The starting design was a 79-residue helical minibinder directed against a peptidase S24/S26A/S26B/S26C domain-containing protein from Aquificota. All structures and outcomes here are computational predictions, unsupported by any measurement of affinity.

Target sequence: MQQSQQEKPAEILKIFLKAYQITEDKGKIKPIEDIETPLILVENIENFKENCFWVNIKNLWILIAKVPPVVLTKGDFILFREKNKWGMFKYLGEEKEEFILTDAKEKRKTKVKKDIIFSLSLFGKILRVQNKV

Starting binder sequence: SKAEKEFKKANKKFRKELSKEIKKMTVEEVQKLFSDPKFQKKQEKKLKKLLKGKYSDKEIKKQTLINMWLVLQNKVLEN

Here is the predicted structure of the unmutated complex.
């Protein structure tokens, strides 16, 4: 289907995405108001709406794609909960029955057994981090 | 492609049926159920049937885990 659209480069398509806050005291997840999100060029707007959401932790806003652990790519950044503390980690791949993660400084490796895939310790792939929505 | 469309449709049907099955369960109950290897193998057989046997067991196992994870995450995020 071919559509002749406006060509004003200053205007960006925007959609509302689901958003959640992670509480500071126990790392609990609660819904908050949807966030108006500028679209970057995407192949499928409906898929983007269904698979992406915002998370607020302290003063950070993090855009997450619902990418299951078994399909992560080496170098992807993920939001991961280690012992009730949420953090940003880099996925380094898998070795046998374990996912290999490292912190942002790449100084400490953490091995996570695949059998905790349903423990909700992993929230998916980080697409964007910003201080304000 | 026709094959991609059928693949997507079968996986969507699988997730819809699984979501209905777990609708009245708590998140903790779903986590325990989904972590059970016997239940996972049962779901693999269901998905294999929906995909009409066109995929290897390895592919079915991987795709089954993907679908189950998405169902669980959606249940968590709906609350």

The binder rested on its second and fourth helices. Its Phe34, Leu65, Met68 and Leu72 gathered around target Phe118, while its Gln31 hydrogen-bonded to the backbone of that loop. Along helix 4, Ile66 and Trp69 lay against the target's Lys66–Val71 stretch, Asn74 hydrogen-bonded to target Lys66, Val76 met target Leu120, and Leu77 reached target Tyr20 and Phe53.

## Variant 1

S35A, M68V and L72E altered binder residues near target Phe118, which Ser35 grazed and Met68 and Leu72 packed against. The modelled interface deteriorated, and no reliable pose emerged. Shortening one hydrophobic neighbour and charging another probably left the aromatic ring poorly covered.

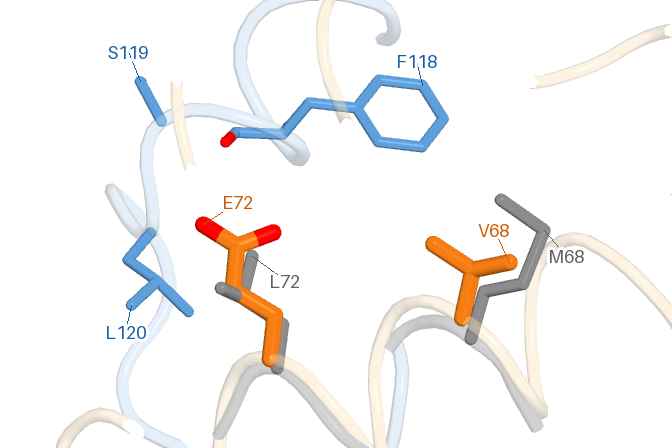
L72E and M68V beside target Phe118, Ser119 and Leu120, with old side chains gray, new ones orange and target residues blue. Only one of the repeated predictions is pictured each time, with dashes for its possible hydrogen bonds; the text follows the consensus of the predictions, so the two can differ.

## Variant 2

Q40E and L65M replaced a glutamine that brushed target Phe118 and a leucine that packed on it. The pair was predicted to be neutral, so the starting design remained the current lead. Met65 kept the packing, suggesting that a flexible hydrophobe could serve here, while Glu40 made no lasting contact.

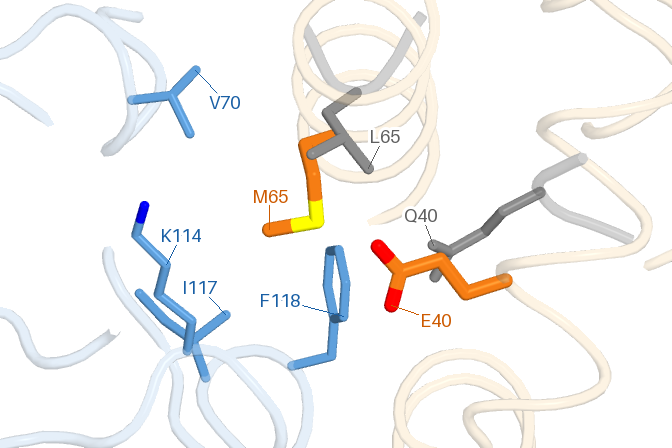
L65M and Q40E with target Val70, Lys114, Ile117 and Phe118.

## Variant 3

I66V, L72F and V76I changed helix 4 where it touched target Pro68, Val70 and Val71 (Ile66), Phe118 (Leu72) and Leu120 (Val76). The modelled interface improved, and this variant became the current lead. Val66 retained only target Pro68, but Phe72 covered both Phe118 and Ser119, and binder Val27 joined Ile76 on Leu120. The larger side chains may have fitted this loop more closely.

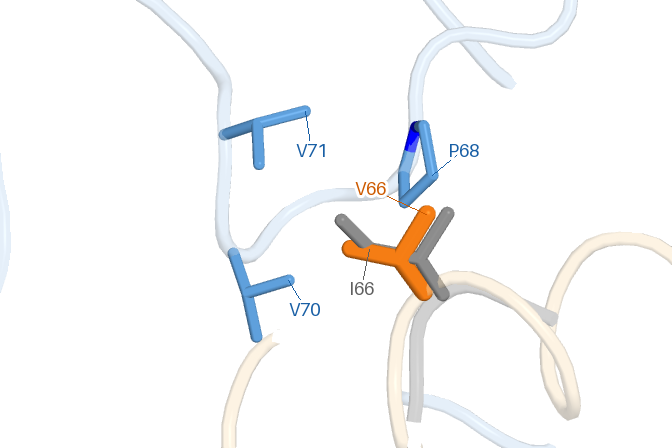
I66V with target Pro68, Val70 and Val71.

## Variant 4

Binder Leu70 lay on target Pro68, and binder Asn74 hydrogen-bonded to target Lys66. Changing them through L70I and N74D was predicted to be deleterious. Asp74 formed a salt bridge with the lysine, but Ile70 lost steady contact; the charge pair perhaps could not offset the lost packing.

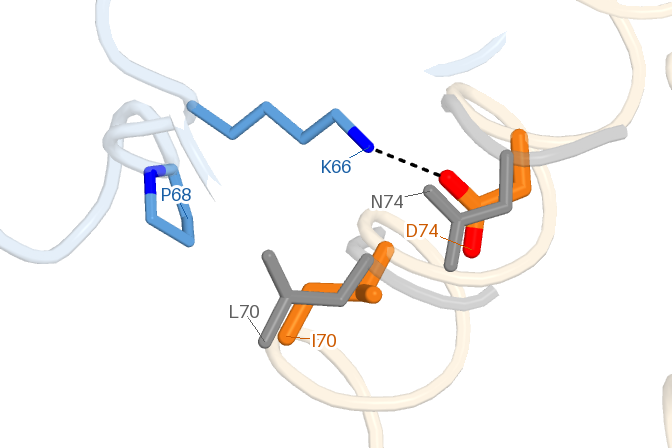
L70I and N74D with target Lys66 and Pro68.

## Variant 5

E28D, F34G and L77M affected a marginal contact with target Leu120, packing on Phe118, and packing on Tyr20 and Phe53, respectively. The modelled interface deteriorated sharply, leaving no dependable pose. Glycine was a plausible culprit, since it removes the ring and tends to destabilize helices.

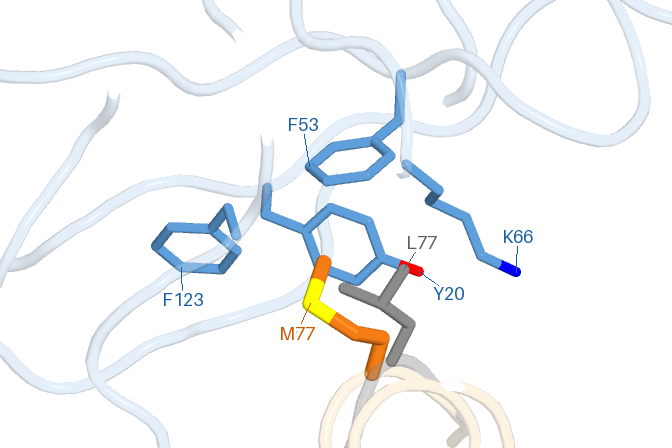
L77M with target Tyr20, Phe53, Lys66 and Phe123.

## Variant 6

S35N, W69F and N74D were combined. Ser35 had skimmed target Phe118, and Asn74 had bonded to target Lys66. Trp69 had contacted the target's Lys66–Pro69 stretch, Ile117 and Gly124, hydrogen-bonding to the Ile117 backbone.

The set was predicted to be strongly beneficial and became the current lead. Asn35 packed on target Asp115 and Phe118, Phe69 gave up the hydrogen bond but reached target Leu122, and Asp74 formed its salt bridge. Because that bridge had also appeared in variant 4, the smaller ring or the added reach at 35 may have mattered, though neither was isolated.

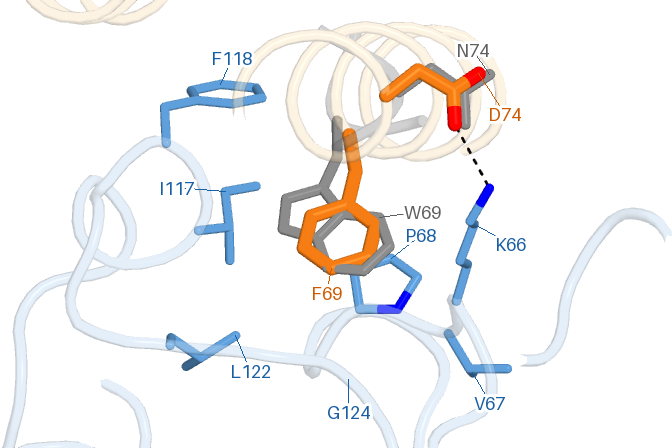
W69F and N74D with target Lys66, Val67, Pro68, Ile117 and Leu122.

## Variant 7

Q31N, Q40W and F72S all bordered target Phe118: Gln31 bonded to its backbone, Gln40 scarcely reached it, and Phe72 covered it and Ser119. The changes were predicted to be highly deleterious, and the binder could not be placed with confidence. Asparagine may have been too short for the bond, and serine too small to replace the ring.

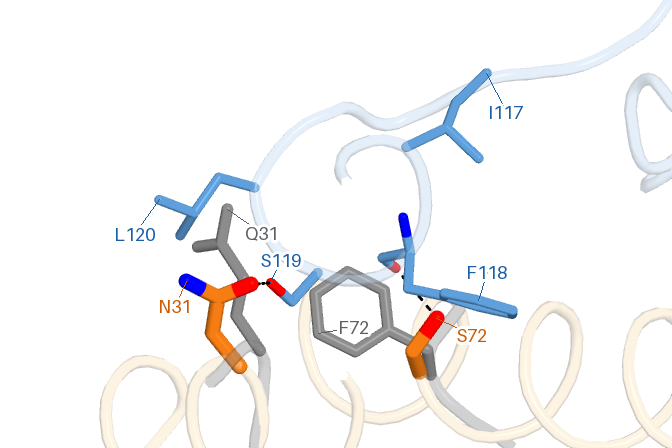
Q31N and F72S with target Ile117 through Leu120.

## Variant 8

F34L and F72Y exchanged the binder's phenylalanines on target Phe118. The modelled interface deteriorated markedly. Both replacements still touched that residue, and Tyr72 hydrogen-bonded to the target backbone at Phe118 and Leu120, but binder Gln31 lost its own backbone bond. The hydroxyl may have displaced the glutamine, or the smaller Leu34 may have loosened the cluster.

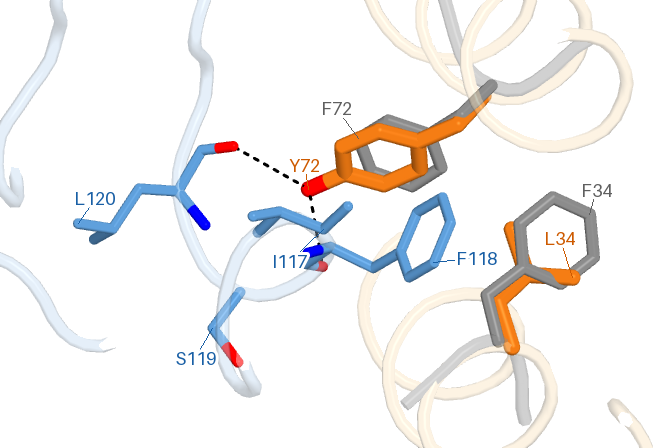
F72Y and F34L with target Ile117 through Leu120.

## Variant 9

I60V trimmed a residue with no stable target contact, and L70I reshaped one that now packed on target Lys66. Together they were predicted to be beneficial, giving a new current lead. Unlike in variant 4, Ile70 held its contact. Binder Val66, Phe69 and Gln73 also picked up target Pro68, Gly124 and Phe123, respectively, suggesting a small resettling of helix 4.

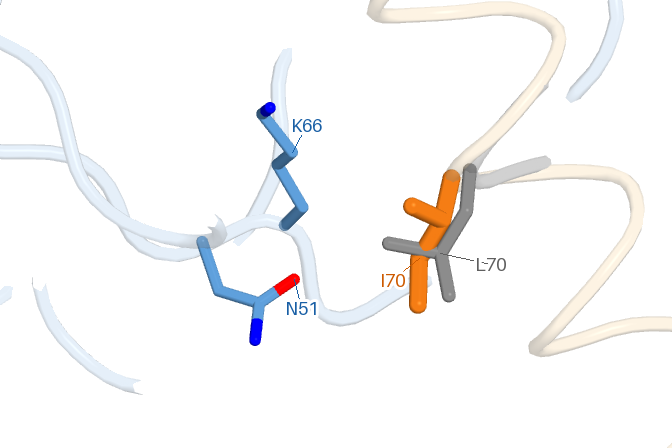
L70I with target Asn51 and Lys66.

## Variant 10

F34L was paired with V66K and L77M. Phe34 had touched target Phe118; Val66, target Pro68 and Val71; and Leu77, target Tyr20, Phe53 and Phe123. A large deterioration of the modelled interface followed. Leu34 and Met77 preserved their contacts, the latter adding target Ile29, but the binder's new lysine only skimmed the surface. Its charge probably suited that nonpolar patch poorly.

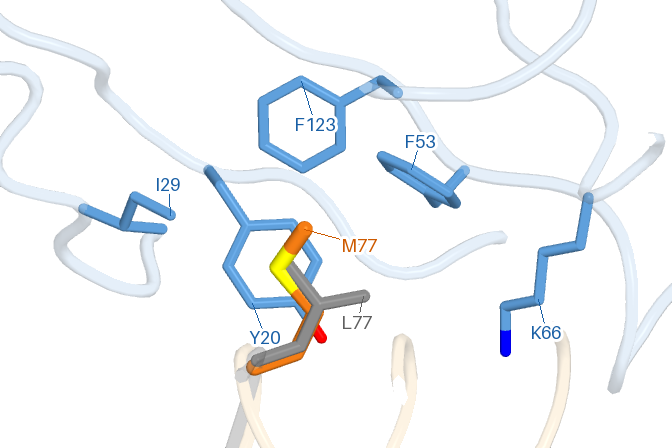
L77M with target Tyr20, Ile29, Phe53 and Phe123.

## Variant 11

V66I, F69Y and F72L involved the valine on target Pro68 and Val71, the ring between target Val67, Ile117 and Leu122, and the ring on target Phe118 and Ser119. They were predicted to be strongly deleterious. Ile66 kept its partners. Tyr69 bonded to the target Phe123 backbone but left Ile117 and Leu122, Leu72 lost Ser119, and packing on Leu120 disappeared. Satisfying the hydroxyl may have shifted the helix.

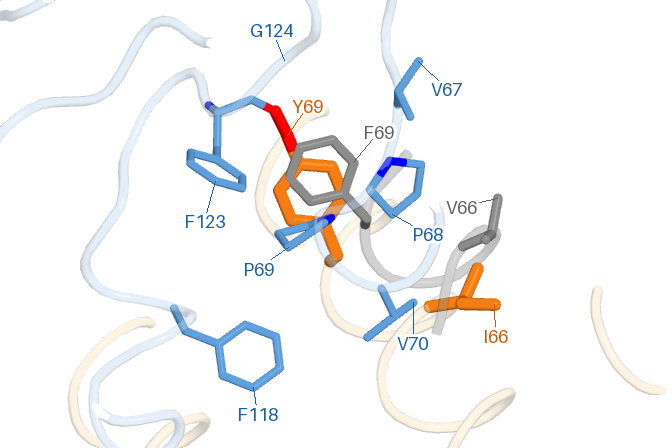
F69Y and V66I with target Val67, Pro68, Val70 and Phe123.

## Variant 12

F34L, I70Y and Q73W replaced residues on target Phe118 (Phe34) and Lys66 (Ile70 and Gln73); Gln73 also touched target Phe123 and bonded to the Leu122 backbone. The modelled interface deteriorated substantially. Trp73 spread across target Leu122–Gly124, bonding to the Phe123 backbone instead, while binder Val27 and Val66 lost target Leu120 and Val71. Added bulk may have tilted the binder, although F34L was a recurring suspect.

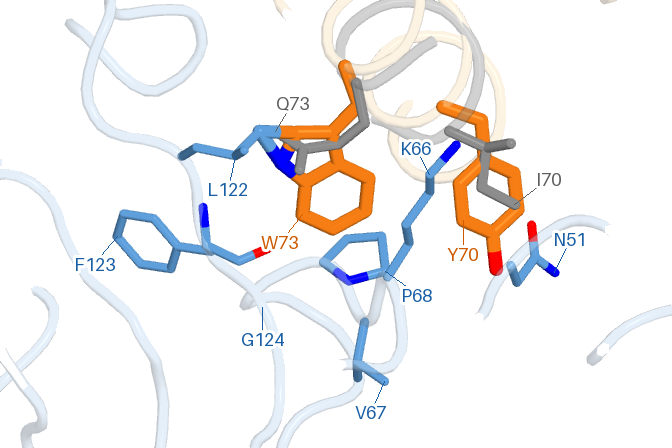
Q73W and I70Y with target Lys66, Leu122, Phe123 and Gly124.

## Variant 13

N35K, F72L and Q73A removed the amides bonded to the target backbone at Phe118 (Asn35) and Leu122 (Gln73), along with the ring over Phe118 and Ser119. The combination was predicted to be very deleterious. Lys35 bonded to target Ser119 instead, Leu72 touched only Phe118, and Ala73 made no steady contact. Losing the backbone anchors likely contributed.

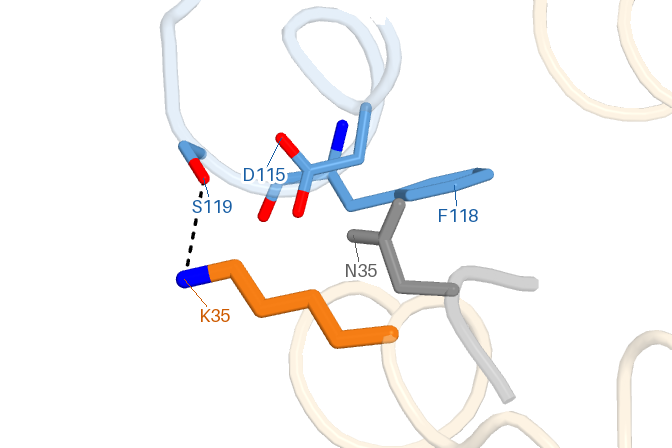
N35K with target Asp115, Phe118 and Ser119.

## Variant 14

L65E, F69E and Q73D placed acids where the binder had met target Val70 and Phe118 (Leu65), the pocket by Pro68 and Ile117 (Phe69), and Lys66, Leu122 and Phe123 (Gln73). The modelled interface deteriorated severely, with no credible pose. Burying carboxylates against mostly nonpolar surface would be costly.

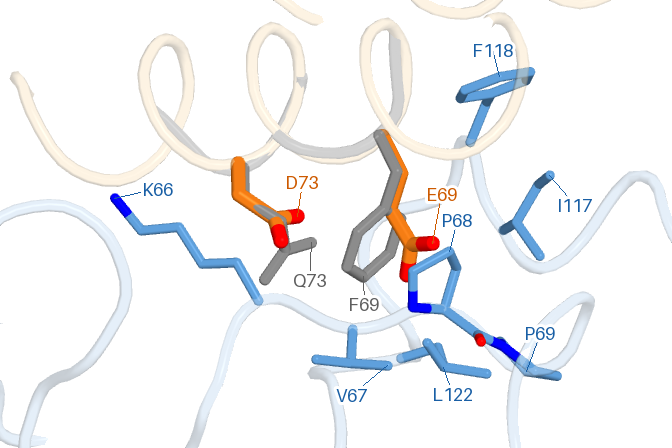
F69E and Q73D, laid onto the earlier design's pose, with target Lys66, Pro68, Ile117 and Leu122.

## Variant 15

Binder Gln31 bonded to the target Phe118 backbone, and binder Leu77 sat against target Tyr20, Phe53 and Phe123. Q31M with L77K was predicted to be highly deleterious and yielded no reliable placement. Methionine cannot reproduce the amide's bond, and lysine probably fitted the aromatic patch badly.

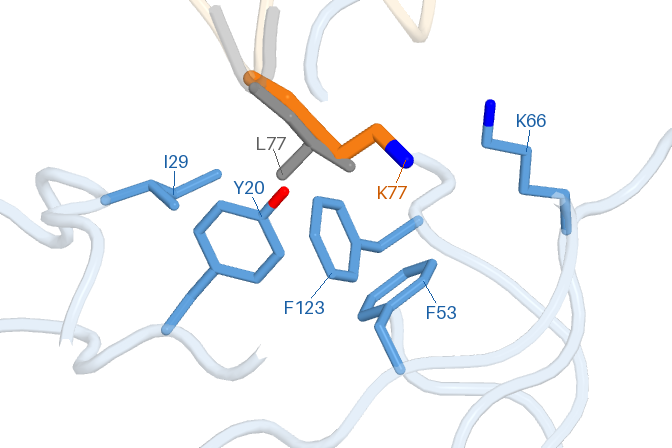
L77K with target Tyr20, Ile29, Phe53 and Phe123.

## Variant 16

N35I, L65M and D74F changed the backbone bond to target Phe118, the packing on Val70 and Phe118, and the salt bridge to Lys66. Here the modelled interface deteriorated greatly, and the pose was uncertain. Since L65M had been tolerated in variant 2, the lost polar interactions were the likelier cause.

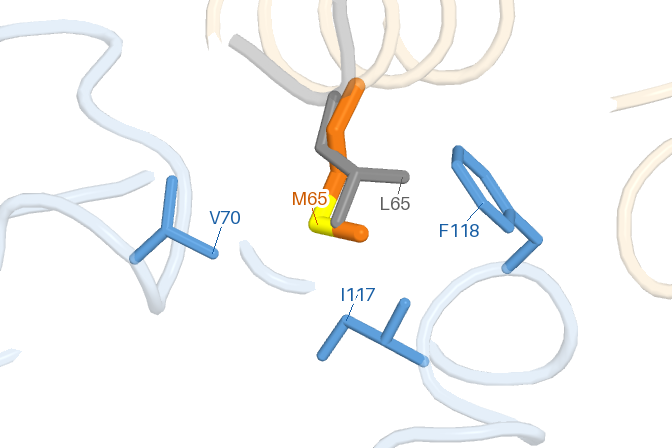
L65M with target Val70, Ile117 and Phe118.

## Variant 17

F72L and I76V restored the starting residues where Phe72 covered target Phe118 and Ser119 and Ile76 met Leu120. The reversal was predicted to be strongly deleterious. Leu72 lost target Ser119, Val76 left Leu120 and merely brushed Ile29, and binder Asn35 lost its backbone bond. As in variant 3, this loop appeared to prefer the larger pair.

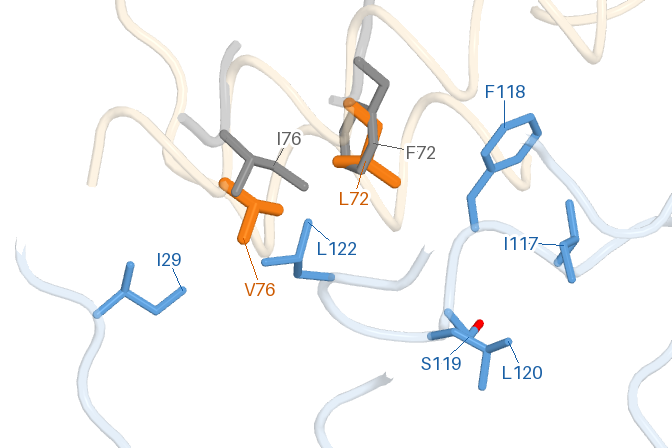
F72L and I76V with target Ile29, Phe118, Ser119 and Leu120.

## Variant 18

N35A, F69Y and Q73L altered the amides bonded to the target's Phe118 and Leu122 backbone and the ring by its Ile117 and Leu122. The modelled interface deteriorated steeply. Ala35 hardly reached the target, Leu73 packed without a hydrogen bond, and Tyr69 again left target Leu122, bonding to the Phe123 and Gly124 backbone. The new bonds apparently did not replace those lost.

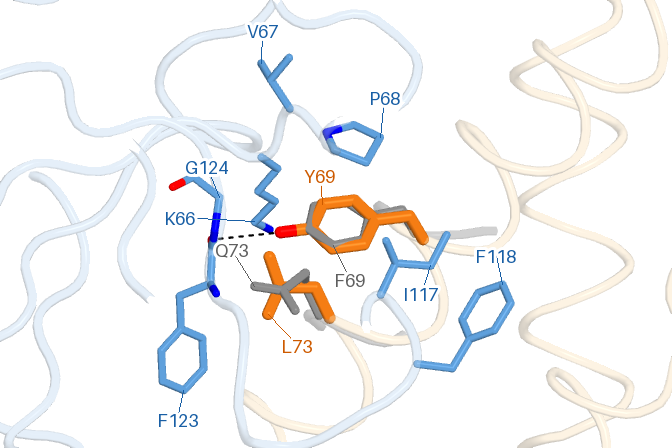
F69Y and Q73L with target Lys66, Ile117, Phe123 and Gly124.

## Variant 19

L65F and V66F enlarged the residues on target Val70 and Phe118 (Leu65) and on Pro68 and Val71 (Val66). The changes were predicted to be severely deleterious, and no trustworthy pose was found. Adjacent rings may have been too bulky here.

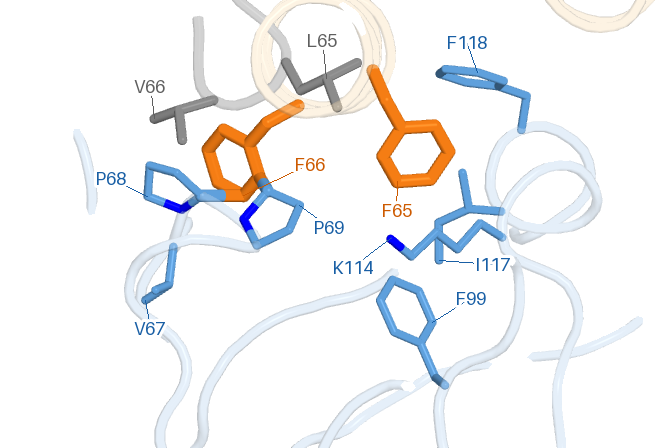
L65F and V66F with target Val67, Pro68, Ile117 and Phe118.

## The resulting design

Variant 9 was the best overall, with a confidently modelled interface predicted to be far better than the starting one. It carried S35N, I60V, I66V, W69F, L70I, L72F, N74D and V76I.

Final binder sequence: SKAEKEFKKANKKFRKELSKEIKKMTVEEVQKLFNDPKFQKKQEKKLKKLLKGKYSDKEVKKQTLVNMFIVFQDKILEN

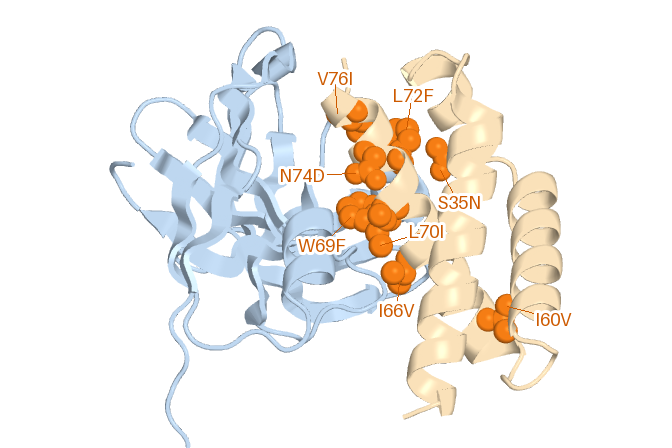
The final complex, with the target pale blue, the binder pale orange and side chains differing from the start as orange spheres.

Because changes were always combined, preferences at single positions remained inferences. The predictions favored enclosing target Phe118 with binder Phe34, Leu65, Met68 and Phe72, with the amides of Gln31 and Asn35 bonding to its backbone. Along helix 4, they favored a compact hydrophobe at 66 on target Pro68 and Val71, phenylalanine at 69 between target Val67, Ile117 and Leu122, isoleucine at 76 on target Leu120, and leucine at 77 on target Tyr20, Phe53 and Phe123. Binder Gln73 supplied a bond to the target Leu122 backbone, while Ile70 and Asp74 met target Lys66 with packing and opposite charge.

The predictions argued against charges on the nonpolar patches, smaller side chains at 34 or 72, tyrosine at 69 or 72, paired aromatics at 65 and 66, and replacing the backbone-bonding amides.